Side-chain preferences of a minibinder against GMP synthase

A site that mixes hydrophobic side chains with polar groups and charges of both signs poses a problem of balance: a binder must cover the nonpolar surface without burying polar groups unpartnered. Here the site lies on the type-1 glutamine amidotransferase domain of glutamine-hydrolyzing GMP synthase from Desulfotalea psychrophila, and the binder is a helical protein of 63 residues. All structures and outcomes below are computed predictions, plausible but untested by experiment.

Target sequence: KIIILDFGSQTTQLIARRVREMKVYSEIHPFSLPLEKLKELNPTGIILSGGPCSVYDDDAPHSDAGLFELGVPVFGICYGAQLMIQQLGGSVEKAEKREFGKAEIQILNDSDLFAGLDVARSHQVWMSHGDRVEVIPDQFEVSAESAHSPYAALRHRSKPFVAVQFHPEVVHSIIGTDLLRNFVFGLCKCQAT

Starting binder sequence: QSEVDRLIEEVQAVDEDTLTEEDYKRYKELLEYAAEQMKNINPKKSQILMELILVLEYYYYMR

This is the structural model for those sequences.
Amino acid sequence: KIIILDFGSQTTQLIARRVREMKVYSEIHPFSLPLEKLKELNPTGIILSGGPCSVYDDDAPHSDAGLFELGVPVFGICYGAQLMIQQLGGSVEKAEKREFGKAEIQILNDSDLFAGLDVARSHQVWMSHGDRVEVIPDQFEVSAESAHSPYAALRHRSKPFVAVQFHPEVVHSIIGTDLLRNFVFGLCKCQAT
Amino acid sequence: QSEVDRLIEEVQAVDEDTLTEEDYKRYKELLEYAAEQMKNINPKKSQILMELILVLEYYYYMR
Repeated sequence: KIIILDFGSQTTQLIARRVREMKVYSEIHPFSLPLEKLKELNPTGIILSGGPCSVYDDDAPHSDAGLFELGVPVFGICYGAQLMIQQLGGSVEKAEKREFGKAEIQILNDSDLFAGLDVARSHQVWMSHGDRVEVIPDQFEVSAESAHSPYAALRHRSKPFVAVQFHPEVVHSIIGTDLLRNFVFGLCKCQAT
Repeated sequence: QSEVDRLIEEVQAVDEDTLTEEDYKRYKELLEYAAEQMKNINPKKSQILMELILVLEYYYYMR
């Protein structure tokens, strides 16, 4: 079971649809889902959706950081990536230019999300953000970059935490299905039904 | 109720299975215009409007 925490992106339903297309069960829950309730759902993996807020806004949606202690893989997408990094000791900043539209990423490390993808070529993704990760915690490394997002994708060095600044769930992110498949089956070890 | 808020609610209520090409093109045009009008006034709402286009693109192209 994949649990998707909703931080306000209009595309959150598309994440669930992509996972369902892989024959894997998922549930969307509010970002405010209490940690105790999240444990009761017994997730095999957790996805943190995008959203329109900055992590530093007074009313910014924050989930209980205890979710990172549950022993399950976590995939942060756009806002969810920024929240993951901020909650785990990094920082987020406003980007010099808002990045909105098609972008090309270069894969730097083909482990975890990028397993089986061609690292010799760039890949088209869809960016939609005004903020970006500024400082990453020492425990994370960069797994992909783009011209305007040096931290287009990040992975934790020892825990199954992965993050992307782009939206793998939308049609314009050409490799998005591959990334979601690698998370669901590669990191989470889900079984298709 | 602003016209932008009404548009957001209308698009959020769209039935994926009945979305026509004409409706998709009309909604996309309306959403793009509204997002441009809002980009400096309310950037968060502008982002919501643009994300709805992505949802409609999924419905139209992936069904």

Each candidate is made from, and compared with, the best design so far, called the template. Residues belong to the binder unless marked as the target's.

Candidate 1 changes Q to L at position 47, V to N at 55 and Y to V at 58, and predicted recognition of the target is far poorer. In the template's third helix, Q47 hydrogen-bonds to the backbone of target G51, V55 rests on target Q10 and T11, and Y58 spans target L14, R17 and R18 while bonding to target E21. The candidate cannot be placed reliably, so lost packing and hydrogen bonding are only possible causes.

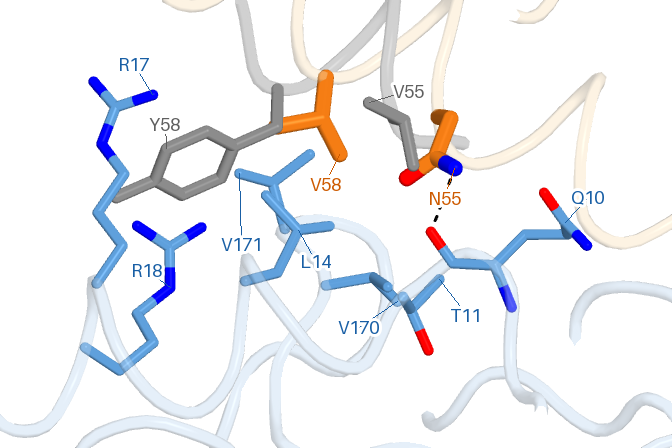
Y to V at 58 and V to N at 55, with old side chains gray, new ones orange and target residues, including Q10, L14 and R17, blue. These views use one predicted model apiece and draw its polar contacts as dashes; only those that persist from model to model count as bonds in the text.

Candidate 2, with K to V at position 44 and L to T at 54, is thought to leave the binder less able to bind. K44 forms a salt bridge with target D57, and L54 fits against target T11, W126 and V170. The new contacts are uncertain, but valine cannot supply the charge, and threonine is shorter and more polar than leucine.

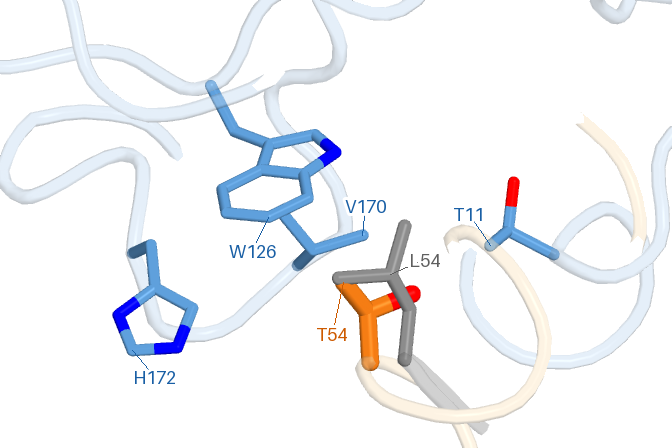
L to T at 54, with target T11, W126 and V170.

Candidate 3 combines K to V at position 44, L to Q at 52 and L to M at 54, which hurts predicted binding. V44 still touches target P52 but loses target C53 and the salt bridge. Q52 stays against target Q10, and M54 adds target S128 and H167 to the leucine's contacts. Further packing appears elsewhere too, so the lost charge pair may outweigh the added contact, though no edit is isolated.

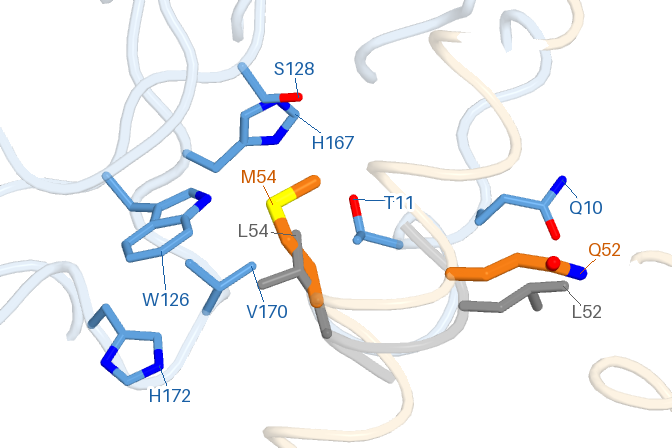
L to M at 54 and L to Q at 52, with target Q10, W126, S128 and H167.

For candidate 4, with V to I at position 55, Y to F at 58 and Y to K at 59, predicted affinity falls far below the template's. The edits enlarge the side chain facing target Q10 and T11, remove the hydroxyl that bonds to target E21, and put a positive charge where Y59 grazes target R17. Crowding or repulsion could contribute, but no dependable complex emerges to distinguish them.

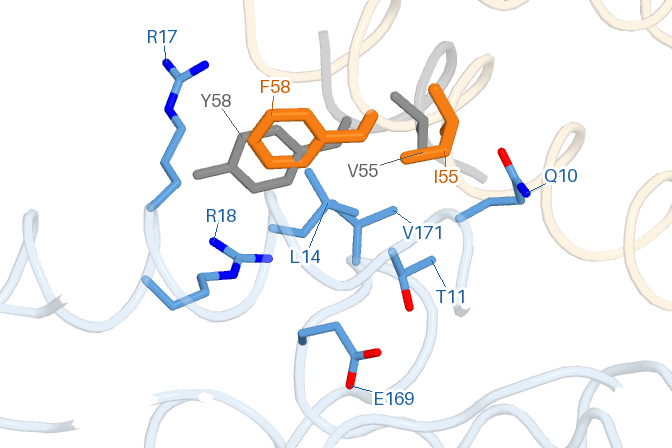
Y to F at 58 and V to I at 55, with target Q10, T11, L14 and R17.

In candidate 5, with Q to H at position 47, Y to F at 58 and M to R at 62, modelled recognition is better. H47 gives up the bond to target G51 and lies against target P52 and S128. F58 loses the bond to target E21 but keeps the ring's packing and adds target V171. Where M62 touched that valine, R62 forms a salt bridge with target E21, despite the nearby positive charges of target R17 and R18. Arginine may thus replace the hydroxyl as the glutamate's partner. All three edits enter the template.

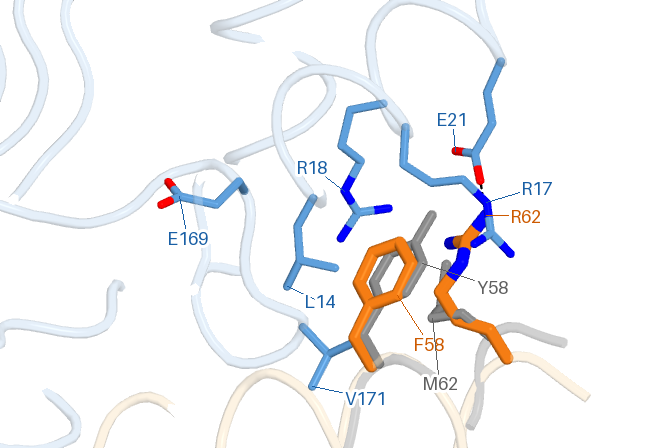
Y to F at 58 and M to R at 62, with target R17, R18, E21 and V171.

Candidate 6, with Q to R at position 12, E to R at 51 and R to E at 62, is expected to be much less able to bind. In the template, Q12 hydrogen-bonds to target Q10, and E51 to target S9 and the backbone of target Q10. Arginine cannot accept hydrogen bonds as a carboxylate does, and E62 cannot form the salt bridge with target E21. Either could matter, but the binder's placement is unresolved.

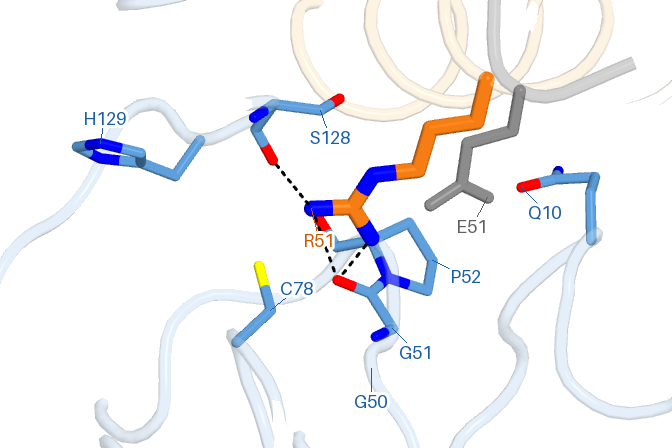
E to R at 51, with target Q10, G51, P52 and S128.

Candidate 7 introduces E to L at position 16, E to Y at 51 and E to Q at 57, which greatly hurts modelled binding. The original acids engage target R17, the loop bearing target S9 and Q10, and target H172, respectively. Removing them together plausibly loosens much of the interface, although there is no trustworthy arrangement to inspect.

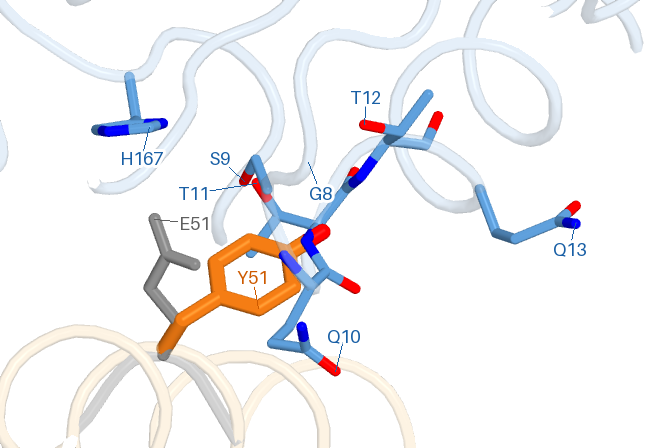
E to Y at 51, overlaid on the template's pose, with target S9, Q10 and T11.

For candidate 8, with Q to Y at position 12, K to S at 44 and F to Y at 58, computed affinity is diminished. Y12 preserves the hydrogen bond to target Q10, and Y58 regains the one to target E21. S44, however, makes no lasting contact where lysine reached target P52, C53 and D57, which makes it the likeliest liability.

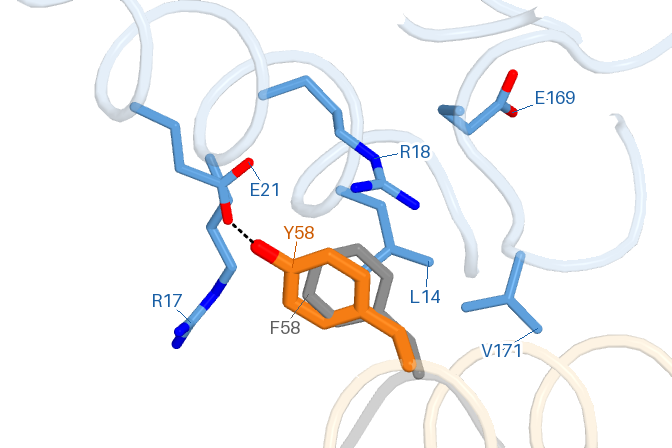
F to Y at 58, with target L14, R17, R18 and E21.

In candidate 9, with P to Q at position 43, E to Q at 51 and F to Y at 58, predicted recognition is far poorer. P43 has no stable target contact in the template but may help start the third helix. Q51 keeps glutamate's length without the charge that probably strengthens its bonds to target S9 and Q10, and Y58 adds a hydroxyl near target E21. Without a reliable complex, these effects remain conjecture.

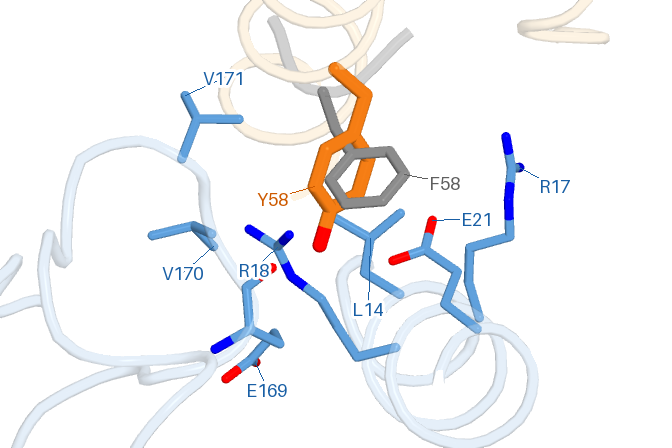
F to Y at 58, overlaid on the template's pose, with target L14, R18 and E21.

Candidate 10, with L to I at position 54 and F to Y at 58, is thought to be far less able to bind. I54 retains target W126 and V170 but loses target T11. Y58 bonds to target E21 but leaves target R18. Branching close to the backbone may fit poorly at 54, though these modest contact changes do not fully explain so large a decline.

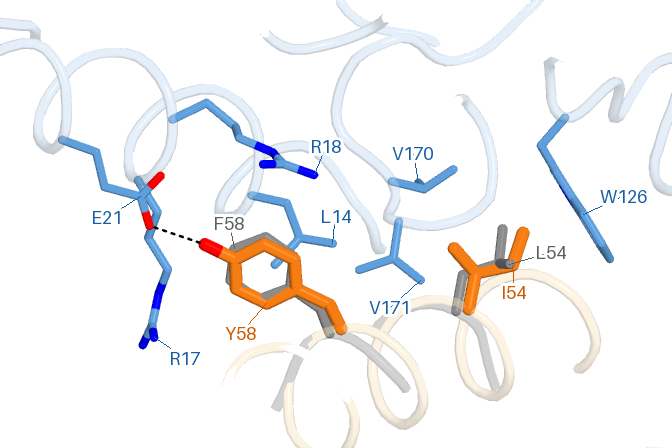
F to Y at 58 and L to I at 54, with target R18, E21, W126 and V170.

Candidate 11 makes I to L at position 48, L to A at 54 and F to V at 58, which hurts predicted binding. L48 loses target P52, A54 loses target T11, and V58 loses target R18. H47 leaves target P52 and gains hydrogen bonds to target S128, while M50 meets target W126. These gains apparently fail to compensate for thinner packing along the helix.

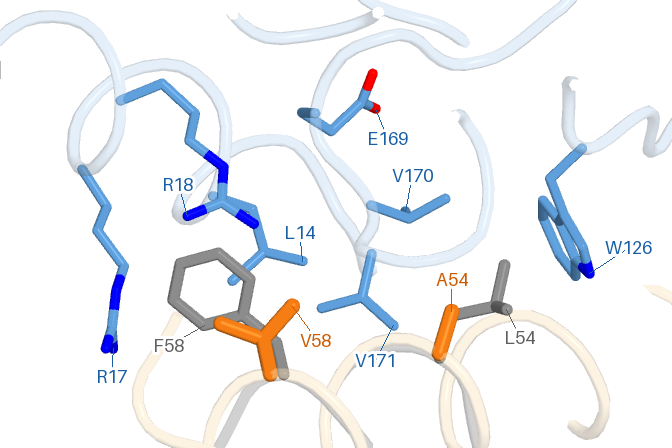
F to V at 58 and L to A at 54, with target L14, R18, W126 and V170.

For candidate 12, with E to D at position 16, K to E at 44 and I to N at 48, expected affinity drops below the template's. D16 keeps the salt bridge with target R17. E44 puts a negative charge beside target D57, presumably turning attraction into repulsion, and N48 holds target Q10 but no longer covers the nonpolar ring of target P52.

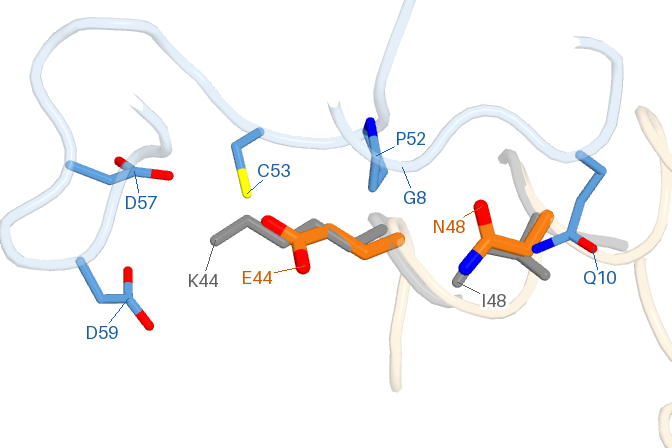
K to E at 44 and I to N at 48, with target Q10, P52 and D57.

In candidate 13, with Q to N at position 12, K to Y at 44 and E to K at 57, modelled recognition is much poorer. The edits shorten the partner of target Q10, remove the countercharge to target D57, and reverse the charge facing target H172. Each could disrupt a polar contact, but the model offers no credible placement.

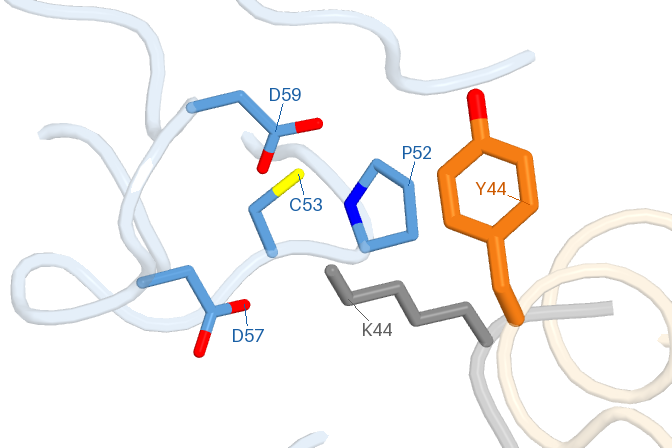
K to Y at 44, with target P52, C53, D57 and D59.

Candidate 14, with M to H at position 50 and E to D at 57, is predicted to be better able to bind. M50 has no persistent contact in the template, whereas H50 lies against target F100. D57 keeps the hydrogen bond to target H172 with less packing, and H47 loses target S128. A flat ring may suit the target's phenylalanine better than a flexible methionine, but the edits are not tested separately. Both enter the template.

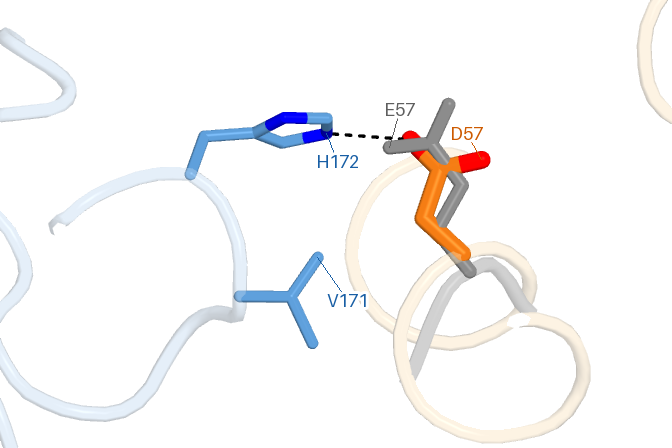
E to D at 57, with target V171 and H172.

Candidate 15 pairs E to D at position 51 with R to D at 62, which hurts computed binding. D51 bonds to target S128 instead of target S9 and the backbone of target Q10, suggesting that it is too short to make the original bonds. D62 forms a salt bridge with target R18 but sits near the like-charged target E21, exchanging one mixed electrostatic setting for another.

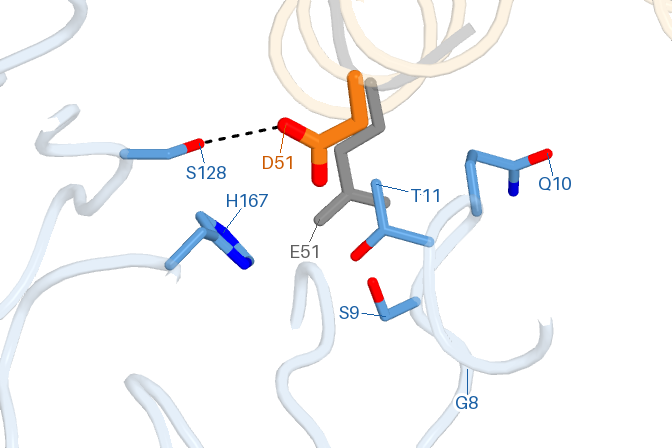
E to D at 51, with target S9, Q10 and S128.

For candidate 16, with L to A at position 49 and Y to A at 61, predicted affinity is roughly retained. Neither original side chain consistently touches the target, and A61 only brushes target V171, so their bulk seems dispensable at the interface. The template stays unchanged.

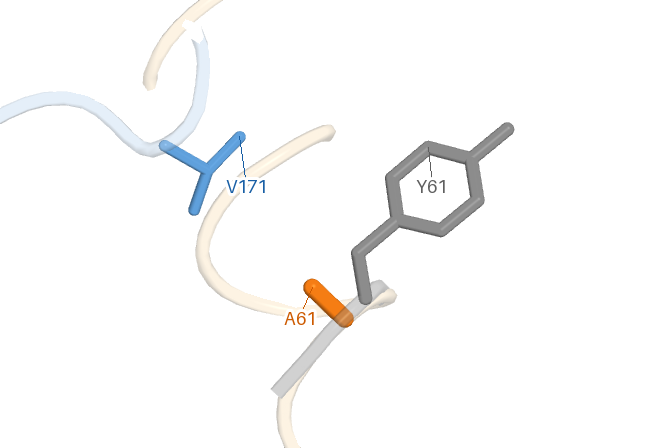
Y to A at 61, with target V171.

In candidate 17, with E to D at binder position 21, Y to E at 33 and N to D at 42, predicted recognition is better. Positions 21 and 33 lie in the second helix and 42 in a loop, and none holds a target contact before or after. The binder becomes more negative, but direct contacts do not explain the gain. All three edits are kept.

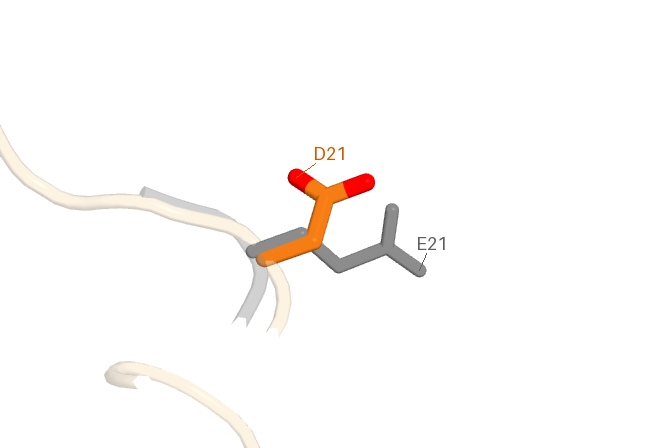
E to D at binder position 21, with no target residue close enough to draw.

Candidate 17 is the best design overall and is predicted to bind far better than the start. In its confidently modelled interface, H47 and the backbone of P43 also hydrogen-bond to target R98.

Final binder sequence: QSEVDRLIEEVQAVDEDTLTDEDYKRYKELLEEAAEQMKNIDPKKSHILHELILVLDFYYYRR

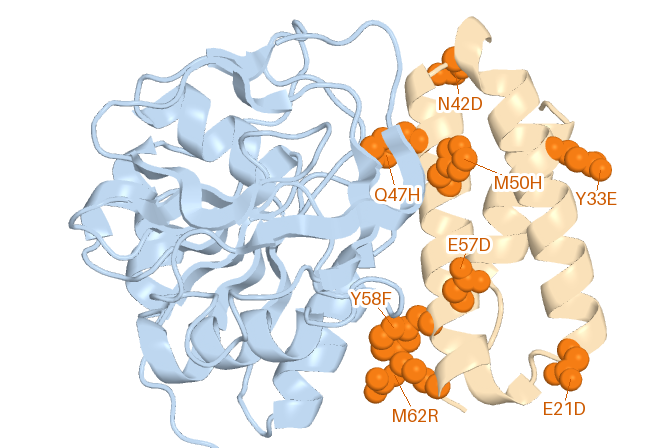
The final complex, with the target pale blue, the binder pale orange and side chains that differ from the start as orange spheres.

The predictions favor an interface carried by the third helix, although every preference is inferred from combined edits. Its nonpolar face uses I48 against target Q10 and P52, L54 against target T11, W126 and V170, and V55 against target Q10 and T11. Rings are favored at 47 and 50, where histidines meet target F100, and at 58, where phenylalanine covers target L14, R17, R18 and V171. The favored polar partners are a full-length glutamate at 51 for target S9 and Q10, lysine at 44 for target D57, an acid at 57 for target H172, and arginine at 62 for target E21. Outside that helix, Q12 and E16 engage target Q10 and R17. The predictions disfavor designs that remove the positive charge at 44, shorten or neutralize E51, replace L54 even with its isomer, shrink the ring at 58 to valine, or reverse the charges at 44, 51, 57 or 62.